# Lecture Notes: Reading a Helical Binder Against an Acidic Target Face

## The starting complex

The target was a Pseudomonas protein annotated as an Immunity MXAN-0049 protein domain-containing protein; the sequence used may be one domain of it.

Target sequence: MKIYTITQDDKYKTLVDGEQVESLQEFATELAFREASLDPESELYSVVYNSDDKKKKASSDFYTYFRPVLILSKRAYDELIFLQDLPCLRISSPRTDDVAIFVSTVLKNAFDYEKSDYDKGPNGYVVYKPVLKLSADCTEAIFRIAESPQSLFVNQLFKDSVESKGLKGLKFREVECGI

The binder was a 65-residue minibinder with three helices.

Starting binder sequence: MKAFIDFVKRRIQRPGDSSEYRSLKEEAIRLVKALETAKTEREEIRLEYELFNVIMRMNEIERRQ

Here is the predicted structure of the unmutated complex.
């Protein structure tokens, strides 16, 4: 079983918080570290293109700076049907049809404490190199673990789907995974 | 990383008068500077964790005020 972390490919445009009082980065950080459900009356979060990006950069299908919130192009959201059961947030994006999802799936007992490189801190773990233990019947396409709650882990089906559909904006880093 | 640093810089502009809040703000400033000059991925991960904790504590104090 192959598992990967996903991060931003900054060869493509990136999104950052707009100038509004309500920060998506702050909200996403709180979601990561608390078992919060999405409030149906949640704020509308404004995001803008990062002014530090070179103007020649192409648009991305994925924006990962707000992990565990993932922002997708409409095409990416439509093509990746296994993401469509995850909670959505209200956003205002430069492309008006971008979709923001919260990766709410947390797998328990998936972190291999014997093989992972980590330190124990006062409020959890500092994970330098995660190693996972997953059941042979695990089918989660995208998930998080409590020990590193802002990291997004994906399976081979996710990666193959992204690549076969020509979706841009993600970097994949293989994670050691056993049973 | 740069997006998170920019967020933190904006976050610490909020006013706060308690001595604990001011101490956390000063620590966040030190951590941002350290993160901007970090040489290894390991140090970046450690500093980011510390910075998240400081920000979360500042948020907790604001919610109680």
């Amino acid at each position: 079983m192959k598992i990967y972390t996903i991060t931003q490919d900054d060869k493509y445009k990136t999104l950052v918080d707009g100038e509004q009082v309500e920060s998506l980065q702050e909200f996403a950080t709180e979601l990561a570290f608390r078992e919060a459900s999405l409030d149906p009356e949640s704020e509308l979060y404004s995001v803008v293109y990062n002014s530090d990006d070179k103007k020649k950069k192409a648009s991305s299908d994925f924006y990962t700076y707000f992990r565990p919130v993932l922002i997708l192009s409409k095409r990416a959201y439509d093509e990746l049907i296994f993401l469509q059961d995850l909670p959505c947030l209200r956003i205002s994006s430069p492309r008006t049809d971008d979709v923001a999802i919260f990766v709410s799936t947390v797998l328990k007992n998936a972190f291999d404490y014997e093989k992972s490189d980590y330190d124990k801190g006062p409020n959890g773990y500092v994970v330098y190199k995660p190693v996972l233990k997953l059941s042979a019947d695990c089918t989660e396409a995208i998930f998080r673990i409590a020990e590193s709650p802002q990291s997004l882990f994906v399976n081979q089906l996710f990666k193959d789907s992204v690549e076969s559909k020509g979706l841009k904006g993600l970097k994949f880093r293989e994670v050691e995974c056993g049973i | 990383m740069k997006a998170f640093i920019d967020f933190v810089k904006r976050r610490i502009q909020r006013p706060g008068d308690s001595s604990e809040y001011r101490s956390l703000k000063e620590e966040a400033i030190r951590l941002v500077k350290a993160l901007e000059t970090a040489k290894t991925e390991r140090e970046e991960i450690r500093l980011e964790y510390e910075l998240f904790n400081v920000i979360m504590r500042m948020n907790e104090i604001e919610r109680r005020q």

Helices 1 and 3 faced the target. From helix 1, the binder's Lys2 paired with target Asp52, Phe7 lay against target Gln25 and Glu26, and Arg11 paired with target Glu26, as did Arg14 in the loop that follows. Helix 3 ran from Glu41, paired with target Arg173, past Arg42 and Ile45 at target Tyr128, to Asn59 and Arg63 near target Glu30.

Every complex and every verdict on binding here was computed, not measured, so whether any of these proteins truly binds is unknown. Each mutant was built on the parent sequence, meaning the best design so far, and replaced it only if predicted to bind better. Try to guess each result before reading it.

## Helix 3 near Asn123 and Glu30

The first mutant carried methionine in place of Asn53 and proline in place of Arg63. Asn53 had rested on target Asn123; Arg63 had formed a salt bridge with target Glu30, though close to the like-charged target Arg34. In this double mutant, predicted recognition of the target was improved over the parent sequence, and both substitutions were carried forward. Met53 now lay against target Phe33, while Pro63 had no steady contact. Elsewhere, the binder's Arg46 paired with target Asp119 and hydrogen-bonded to target Tyr128, and Arg64 paired with target Glu22. A likely reason is that methionine, being nonpolar, suited the aromatic Phe33 better than asparagine had.

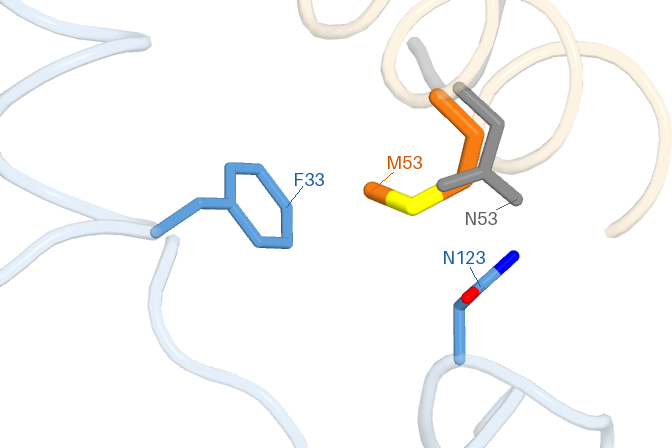
Methionine (orange) in place of Asn53 (gray), with target residues Phe33 and Asn123 in blue. Dashes in these pictures mark polar contacts in a single prediction; some don't hold up in repeat predictions, and the text doesn't count them.

## The Asp52 corner and the Tyr128 strand

The next mutant combined asparagine in place of Lys2, glutamine in place of Arg14 and glutamate in place of Ile45. The old residues had met target Asp52, Glu26 and Tyr128 respectively. With these three substitutions, predicted binding weakened greatly, and the parent stayed. The model gave no dependable placement for the binder, so no new contacts can be read. One plausible factor is that two positive charges facing target acids had been removed.

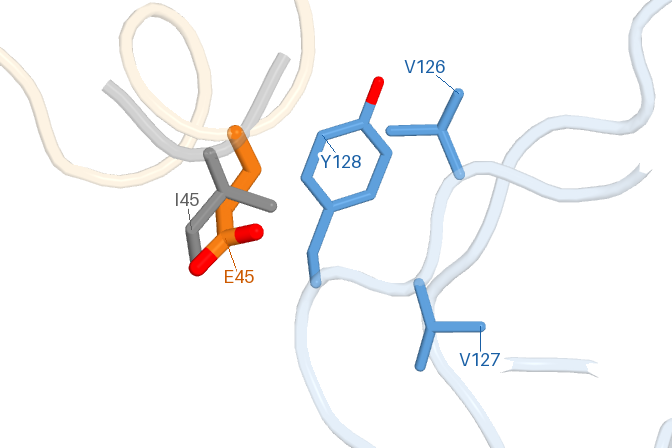
Glutamate in place of Ile45, with target residues Val126, Val127 and Tyr128.

Lysine in place of Arg14 was then paired with tryptophan in place of Arg46. Arg14 had bridged to target Glu26, and Arg46 to target Asp119, with a hydrogen bond to target Tyr128. The two substitutions left the binder's modelled hold on the target much looser than the parent's, and neither was kept. Lys14 made no steady contact; Trp46 lay on target Val126. Met53 gained target Asn123, but Met56 lost its packing on target Glu30, and Asn59 its hydrogen bond there. Tryptophan probably cost something here because it has no charge to offer Asp119.

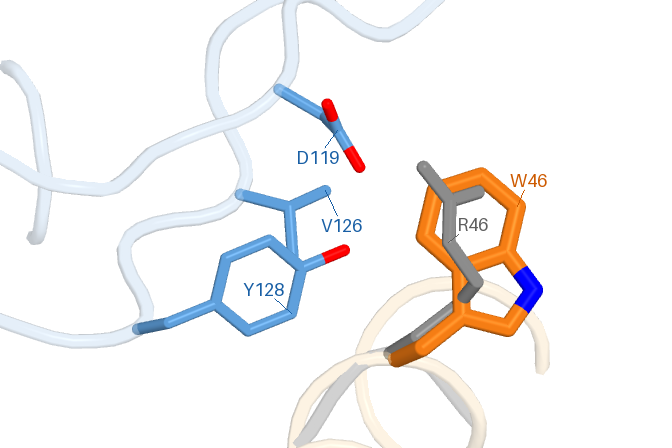
Tryptophan in place of Arg46, with target residues Asp119, Val126 and Tyr128.

## The acidic helix: Glu26, Glu30 and Arg34

Here histidine took the place of Arg11, which had paired with target Glu26, and threonine that of Asn59, which had hydrogen-bonded to target Glu26 and Glu30. Predicted affinity following these substitutions, with the parent as reference, decreased sharply; the parent was retained. His11 only grazed Glu26. Thr59 kept its hydrogen bond to Glu26 but not the one to Glu30. Arg64 picked up Glu26 and the backbone of target Val21, which evidently did not compensate. Histidine, shorter than arginine and often uncharged, was probably a weaker partner for a glutamate.

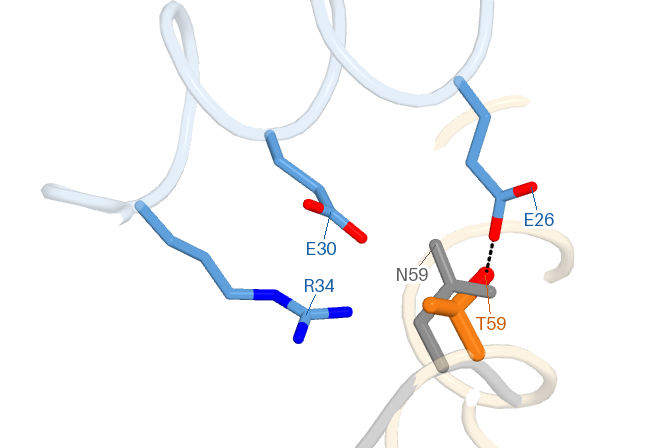
Threonine in place of Asn59, with target residues Glu26, Glu30 and Arg34.

Next came aspartate in place of both Glu41 and Met56. Glu41 had bridged to target Arg173. Met56 had packed on target Thr29, Glu30 and Arg34, and its backbone had hydrogen-bonded to Arg34. Bottom line on this pair: much poorer predicted binding, and no change of parent. Asp56 did form a salt bridge with Arg34, but Asp41 lost its steady contact, and Asn59 no longer packed on Glu26. The new salt bridge likely failed to repay the nonpolar packing that methionine had supplied.

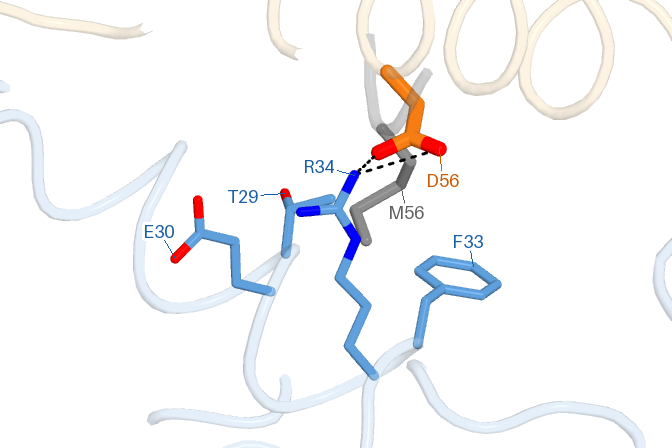
Aspartate in place of Met56, with target residues Thr29, Glu30, Phe33 and Arg34.

## Around Asp117, Tyr128 and Tyr65

This mutant carried glycine in place of Ala3, glutamate in place of Arg42 and leucine in place of Ile45. Ala3 had sat on target Tyr65, Arg42 had paired with target Asp117 while lying on target Tyr128, and Ile45 had also packed on Tyr128. In the triple mutant, predicted recognition was far poorer than in the parent, which stood. No trustworthy pose emerged. Glutamate would have brought a negative charge toward Asp117, a probable handicap.

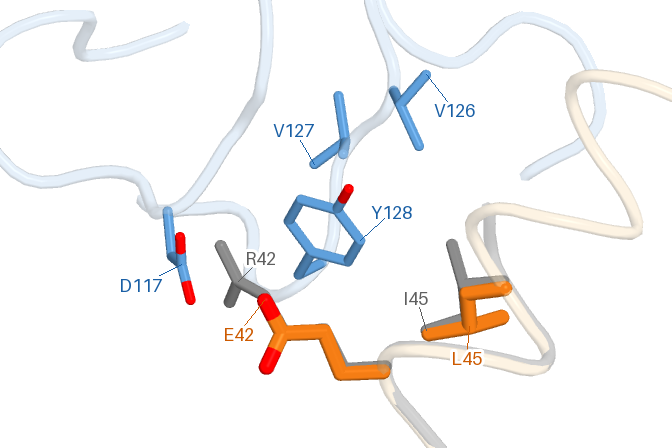
Glutamate in place of Arg42 and leucine in place of Ile45, laid onto the earlier design's pose, with target residues Asp117, Val126, Val127 and Tyr128.

The same three positions were changed again, to valine at Ala3, phenylalanine at Arg42 and glycine at Ile45, against the same target contacts. With this set, predicted binding again weakened greatly, and the parent was unchanged. The placement was too uncertain to interpret. Phenylalanine could still have stacked on an aromatic ring, but its lack of charge probably left Asp117 without a partner.

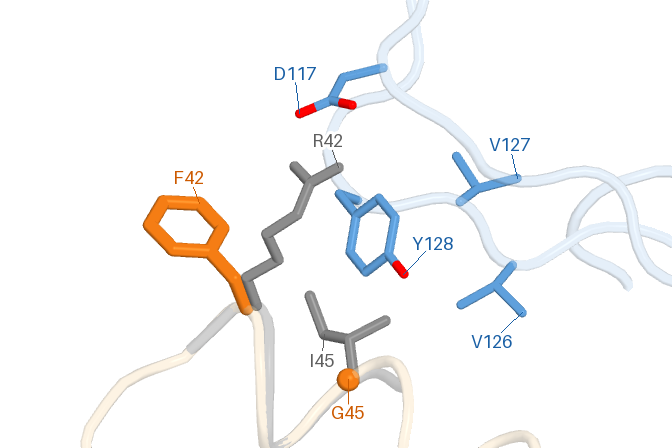
Phenylalanine in place of Arg42 and glycine in place of Ile45, laid onto the earlier design's pose, with target residues Asp117, Val126, Val127 and Tyr128.

## Arginines, aromatics and the strand edge

Three arginines were replaced together: leucine for Arg14, asparagine for Arg46 and leucine for Arg64. They had paired with target Glu26, Asp119 and Glu22 respectively. The substitutions left the modelled hold far looser than the parent's, and all three were dropped. Leu14 had no steady contact, Asn46 scarcely met target Val126 and Tyr128, and Leu64 lay on Glu26. Phe4 and Phe7 gained contacts with target Gln25 and Ser23, while Phe52 lost target Thr29. The likely cost was the removal of three positive charges from an acidic surface.

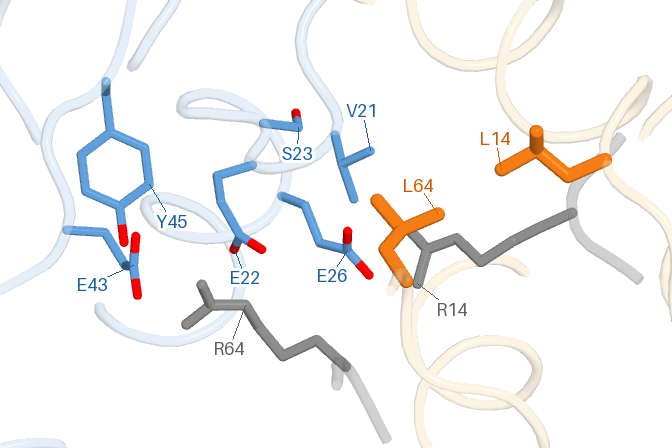
Leucine in place of Arg64 and Arg14, with target residues Val21, Glu22, Ser23, Glu26, Glu43 and Tyr45.

Then came isoleucine in place of Phe7, tyrosine in place of Glu41 and methionine in place of Phe52. Phe7 had packed on target Gln25 and Glu26, Glu41 had paired with target Arg173, and Phe52 had packed on target Thr29, Phe33 and Gln150. Predicted affinity, relative to the parent, fell sharply, and the parent remained. Ile7 and Met52 touched the same residues as before, and Tyr49 gained a hydrogen bond to the backbone of target Gly124. However, Tyr41 only brushed Tyr128, and Ala3 and Arg14 lost their contacts. The missing charge opposite Arg173 may have contributed.

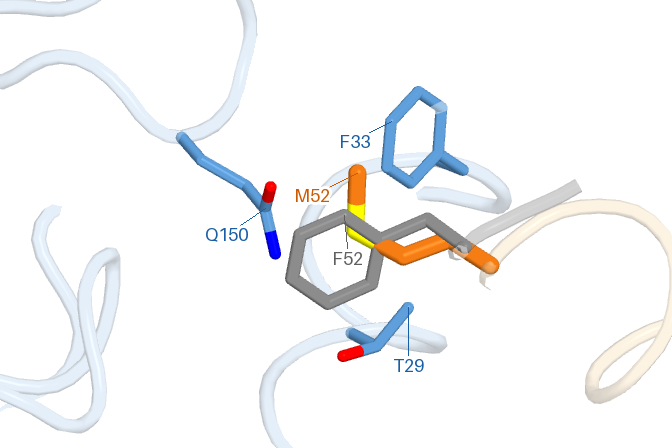
Methionine in place of Phe52, with target residues Thr29, Phe33 and Gln150.

Glutamate in place of Arg46 was joined by proline in place of Phe52; the old residues had the contacts already described. Bottom line on the pair: poorer predicted binding, by a plain rather than a large margin, so the parent was kept. Glu46 still hydrogen-bonded to Tyr128 and packed on it, but now sat near the like-charged Asp119. Pro52 touched only Phe33. Repulsion between the two acids is a reasonable suspect.

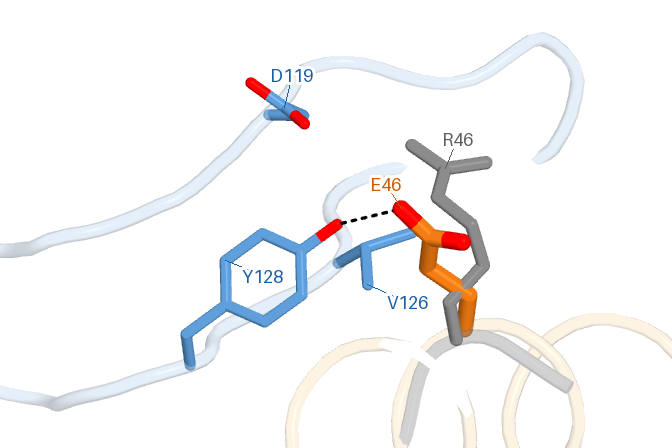
Glutamate in place of Arg46, with target residues Asp119, Val126 and Tyr128.

## Arg42 and the far end of helix 3

Valine in place of Arg42 was combined with isoleucine in place of Glu60, which had packed on target Arg34 and formed a salt bridge with it. In this mutant, predicted recognition was poorer than in the parent, which was retained. The binder also settled in a different pose, which limits residue-by-residue comparison. Val42 had no steady contact; Ile60 packed on target Arg67, Gln150 and Ser151. Both substitutions had removed a charge that faced its opposite, a likely weakness.

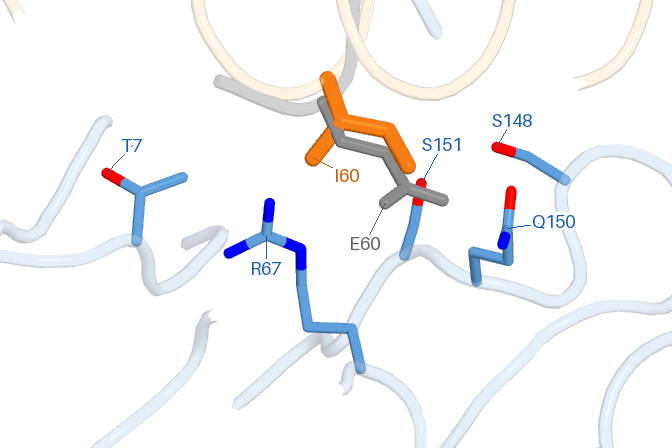
Isoleucine in place of Glu60, with the old binder laid onto the new pose and target residues Thr7, Arg67, Ser148, Gln150 and Ser151.

Valine in place of Arg42 returned, now with lysine in place of Arg46 and glutamine in place of Glu60. The contacts at stake were those with target Asp117, Asp119, Tyr128 and Arg34. With these substitutions, predicted binding weakened greatly, and none was adopted. No reliable pose was available. Lys46 preserved a positive charge, so the loss more likely involved the uncharged residues at 42 and 60.

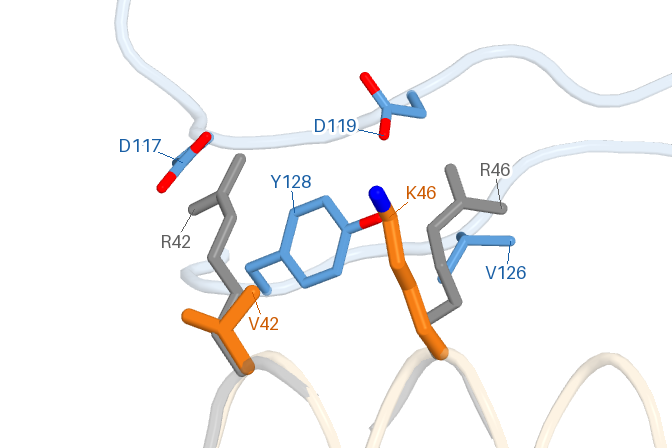
Lysine in place of Arg46 and valine in place of Arg42, with target residues Asp117, Asp119, Tyr128 and Val126.

Another mutant had tryptophan in place of Arg42, arginine in place of Asn59 and histidine in place of Arg64. Asn59 had bonded to target Glu26 and Glu30, and Arg64 had paired with target Glu22. The trio left the modelled hold much looser than the parent's, and the parent stood. The binder could not be placed with confidence. Arg59 might have looked attractive beside two glutamates, yet it did not rescue the mutant; tryptophan's inability to pair with Asp117 may have mattered.

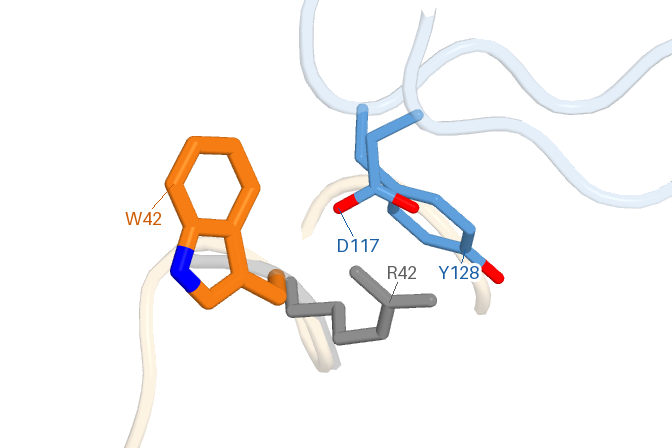
Tryptophan in place of Arg42, laid onto the earlier design's pose, with target residues Asp117 and Tyr128.

## Ile45, Met56 and their neighbors

Valine in place of Ile45 came with glutamine in place of Met56. Ile45 had packed on target Tyr128, and Met56 on target Thr29, Glu30 and Arg34. Predicted affinity, against the parent, decreased sharply, and the parent stayed. Val45 kept its packing on Tyr128, but Gln56 merely skimmed target Phe33, and Asn59 lost its contacts with Glu26 and Glu30. Glutamine's polarity probably made it a poor substitute for methionine in a packing role.

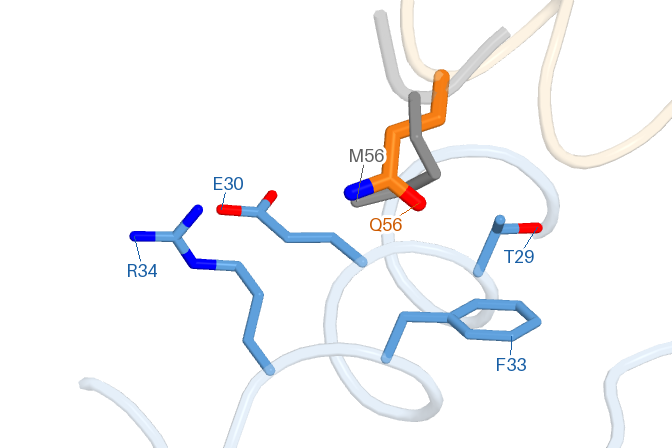
Glutamine in place of Met56, with target residues Thr29, Glu30, Phe33 and Arg34.

Methionine in place of Ile45 was tried with glutamate in place of Arg64, which had bridged to target Glu22. Bottom line: much poorer predicted binding, with the parent unchanged. Met45 still packed on Tyr128, but Glu64 had no steady contact, and Arg46 lost its hydrogen bond to Tyr128. Glutamate's charge was probably wrong for a place beside Glu22.

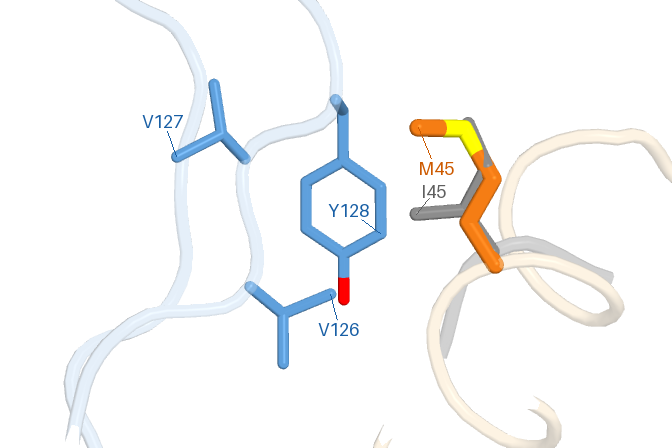
Methionine in place of Ile45, with target residues Val126, Val127 and Tyr128.

Glutamine in place of Lys2 was paired with leucine in place of Met56. Lys2 had bridged to target Asp52; Met56 had the contacts just described. In this mutant, predicted recognition was improved over the parent, and both substitutions were carried forward. Gln2 hardly reached Asp52, and Arg46 lost its contacts with Asp119 and Tyr128. Leu56, however, kept all of methionine's contacts, including the backbone hydrogen bond, and added Phe33. That extra nonpolar contact is the likeliest benefit.

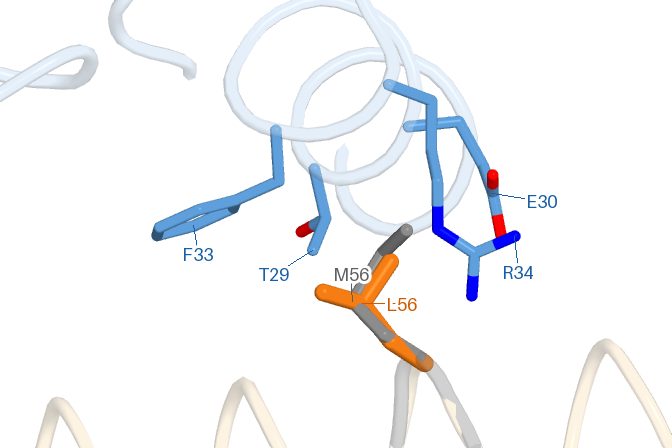
Leucine in place of Met56, with target residues Thr29, Glu30, Phe33 and Arg34.

## The Asn123 loop, helix 2 and the acidic helix again

This mutant had arginine in place of Lys25 in helix 2, phenylalanine in place of Tyr49 and arginine in place of Pro63. Lys25 and Pro63 had no steady contacts; Tyr49 had hydrogen-bonded to the backbone of target Asn123 and Gly124 and packed on target Val126. With these substitutions, predicted binding improved, and all three were carried forward. Arg25 still touched nothing steadily. Phe49 gave up the hydrogen bonds but packed on Asn123, Gly124, Tyr125 and Val126, while Arg63 restored the salt bridge with Glu30. Arg10 lost its bond to the backbone of target Gly18. The regained charge pair probably helped, though its share cannot be separated from that of Phe49.

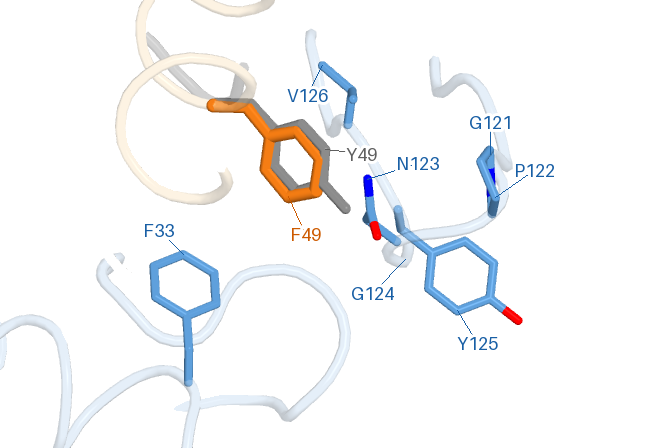
Phenylalanine in place of Tyr49, with target residues Phe33, Gly121, Pro122, Asn123, Gly124, Tyr125 and Val126.

Finally, glutamate replaced Gln2, tyrosine replaced Arg42 and aspartate replaced Asn59. Gln2 had barely met target Asp52, Arg42 had paired with target Asp117 and packed on Tyr128, and Asn59 had bonded to Glu26 and Glu30. The three substitutions left the modelled hold looser than the parent's, and they were set aside. Tyr42 still hydrogen-bonded to Asp117 and packed on Tyr128. Glu2, though, lay near Asp52, and Asp59 near Glu26 and Glu30, so added repulsion between acids is the likely cause.

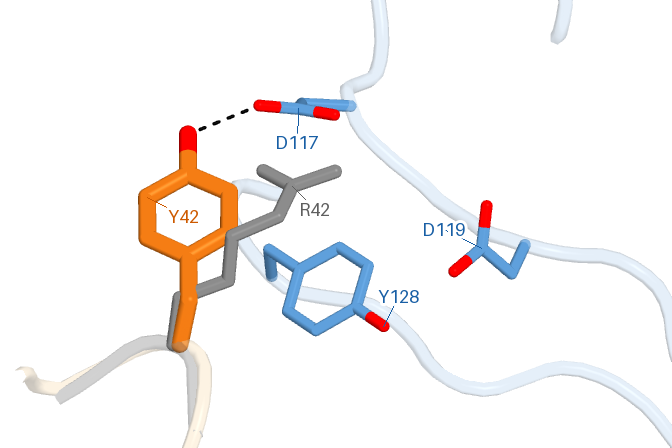
Tyrosine in place of Arg42, with target residues Asp117, Asp119 and Tyr128.

## The final design

The best design was therefore the parent of that last mutant. It differed from the start by glutamine at 2, arginine at 25, phenylalanine at 49, methionine at 53 and leucine at 56; position 63 was arginine once more. It was predicted to bind far better than the starting design.

Final binder sequence: MQAFIDFVKRRIQRPGDSSEYRSLREEAIRLVKALETAKTEREEIRLEFELFMVILRMNEIERRQ

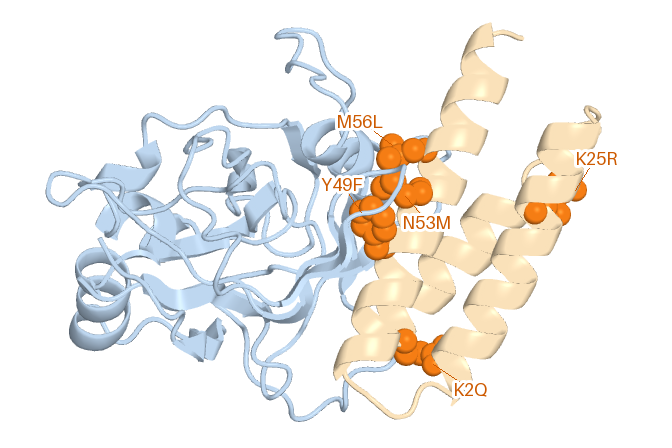
The whole final complex, with the target pale blue, the binder pale orange and the side chains that differ from the start shown as orange spheres.

## What this target wants from a binder

The predictions favored a nonpolar stripe on helix 3, flanked by charges matched to the target. At 56, leucine did well where aspartate and glutamine appeared in losing mutants; it met target Thr29, Glu30, Phe33 and Arg34. Methionine at 53 and phenylalanine at 49 extended the stripe toward Phe33 and the Asn123 to Val126 stretch. Phe52 is best kept: methionine and proline there both came with losses.

Arginine at 42, facing Asp117 and Tyr128, was the most tested position. Glutamate, phenylalanine, valine, tryptophan and tyrosine all appeared in losing mutants, though never alone. Arg11 and Arg14 facing Glu26, and Glu41 facing Arg173, also seem worth keeping. Asn59 suited its two glutamates better than threonine, arginine or aspartate appeared to, with the same caution about companion changes.

Some positions resist a simple rule. Every replacement of Ile45 sat in a losing mutant, even when packing on Tyr128 survived, and the contacts do not explain why. Replacements of Arg46 also lost, yet its own contacts with Asp119 and Tyr128 vanished in an improved design. Arg63 was dispensable in one improved mutant and restored in another, and a salt bridge at Lys2 was not essential.

What the predictions advise against is acidic side chains near Asp52, Glu26, Glu30, Asp117 or Asp119, and polar or charged replacements in the packing stripe at 56. Because nearly every result came from combined substitutions, testing them singly would be the natural next step.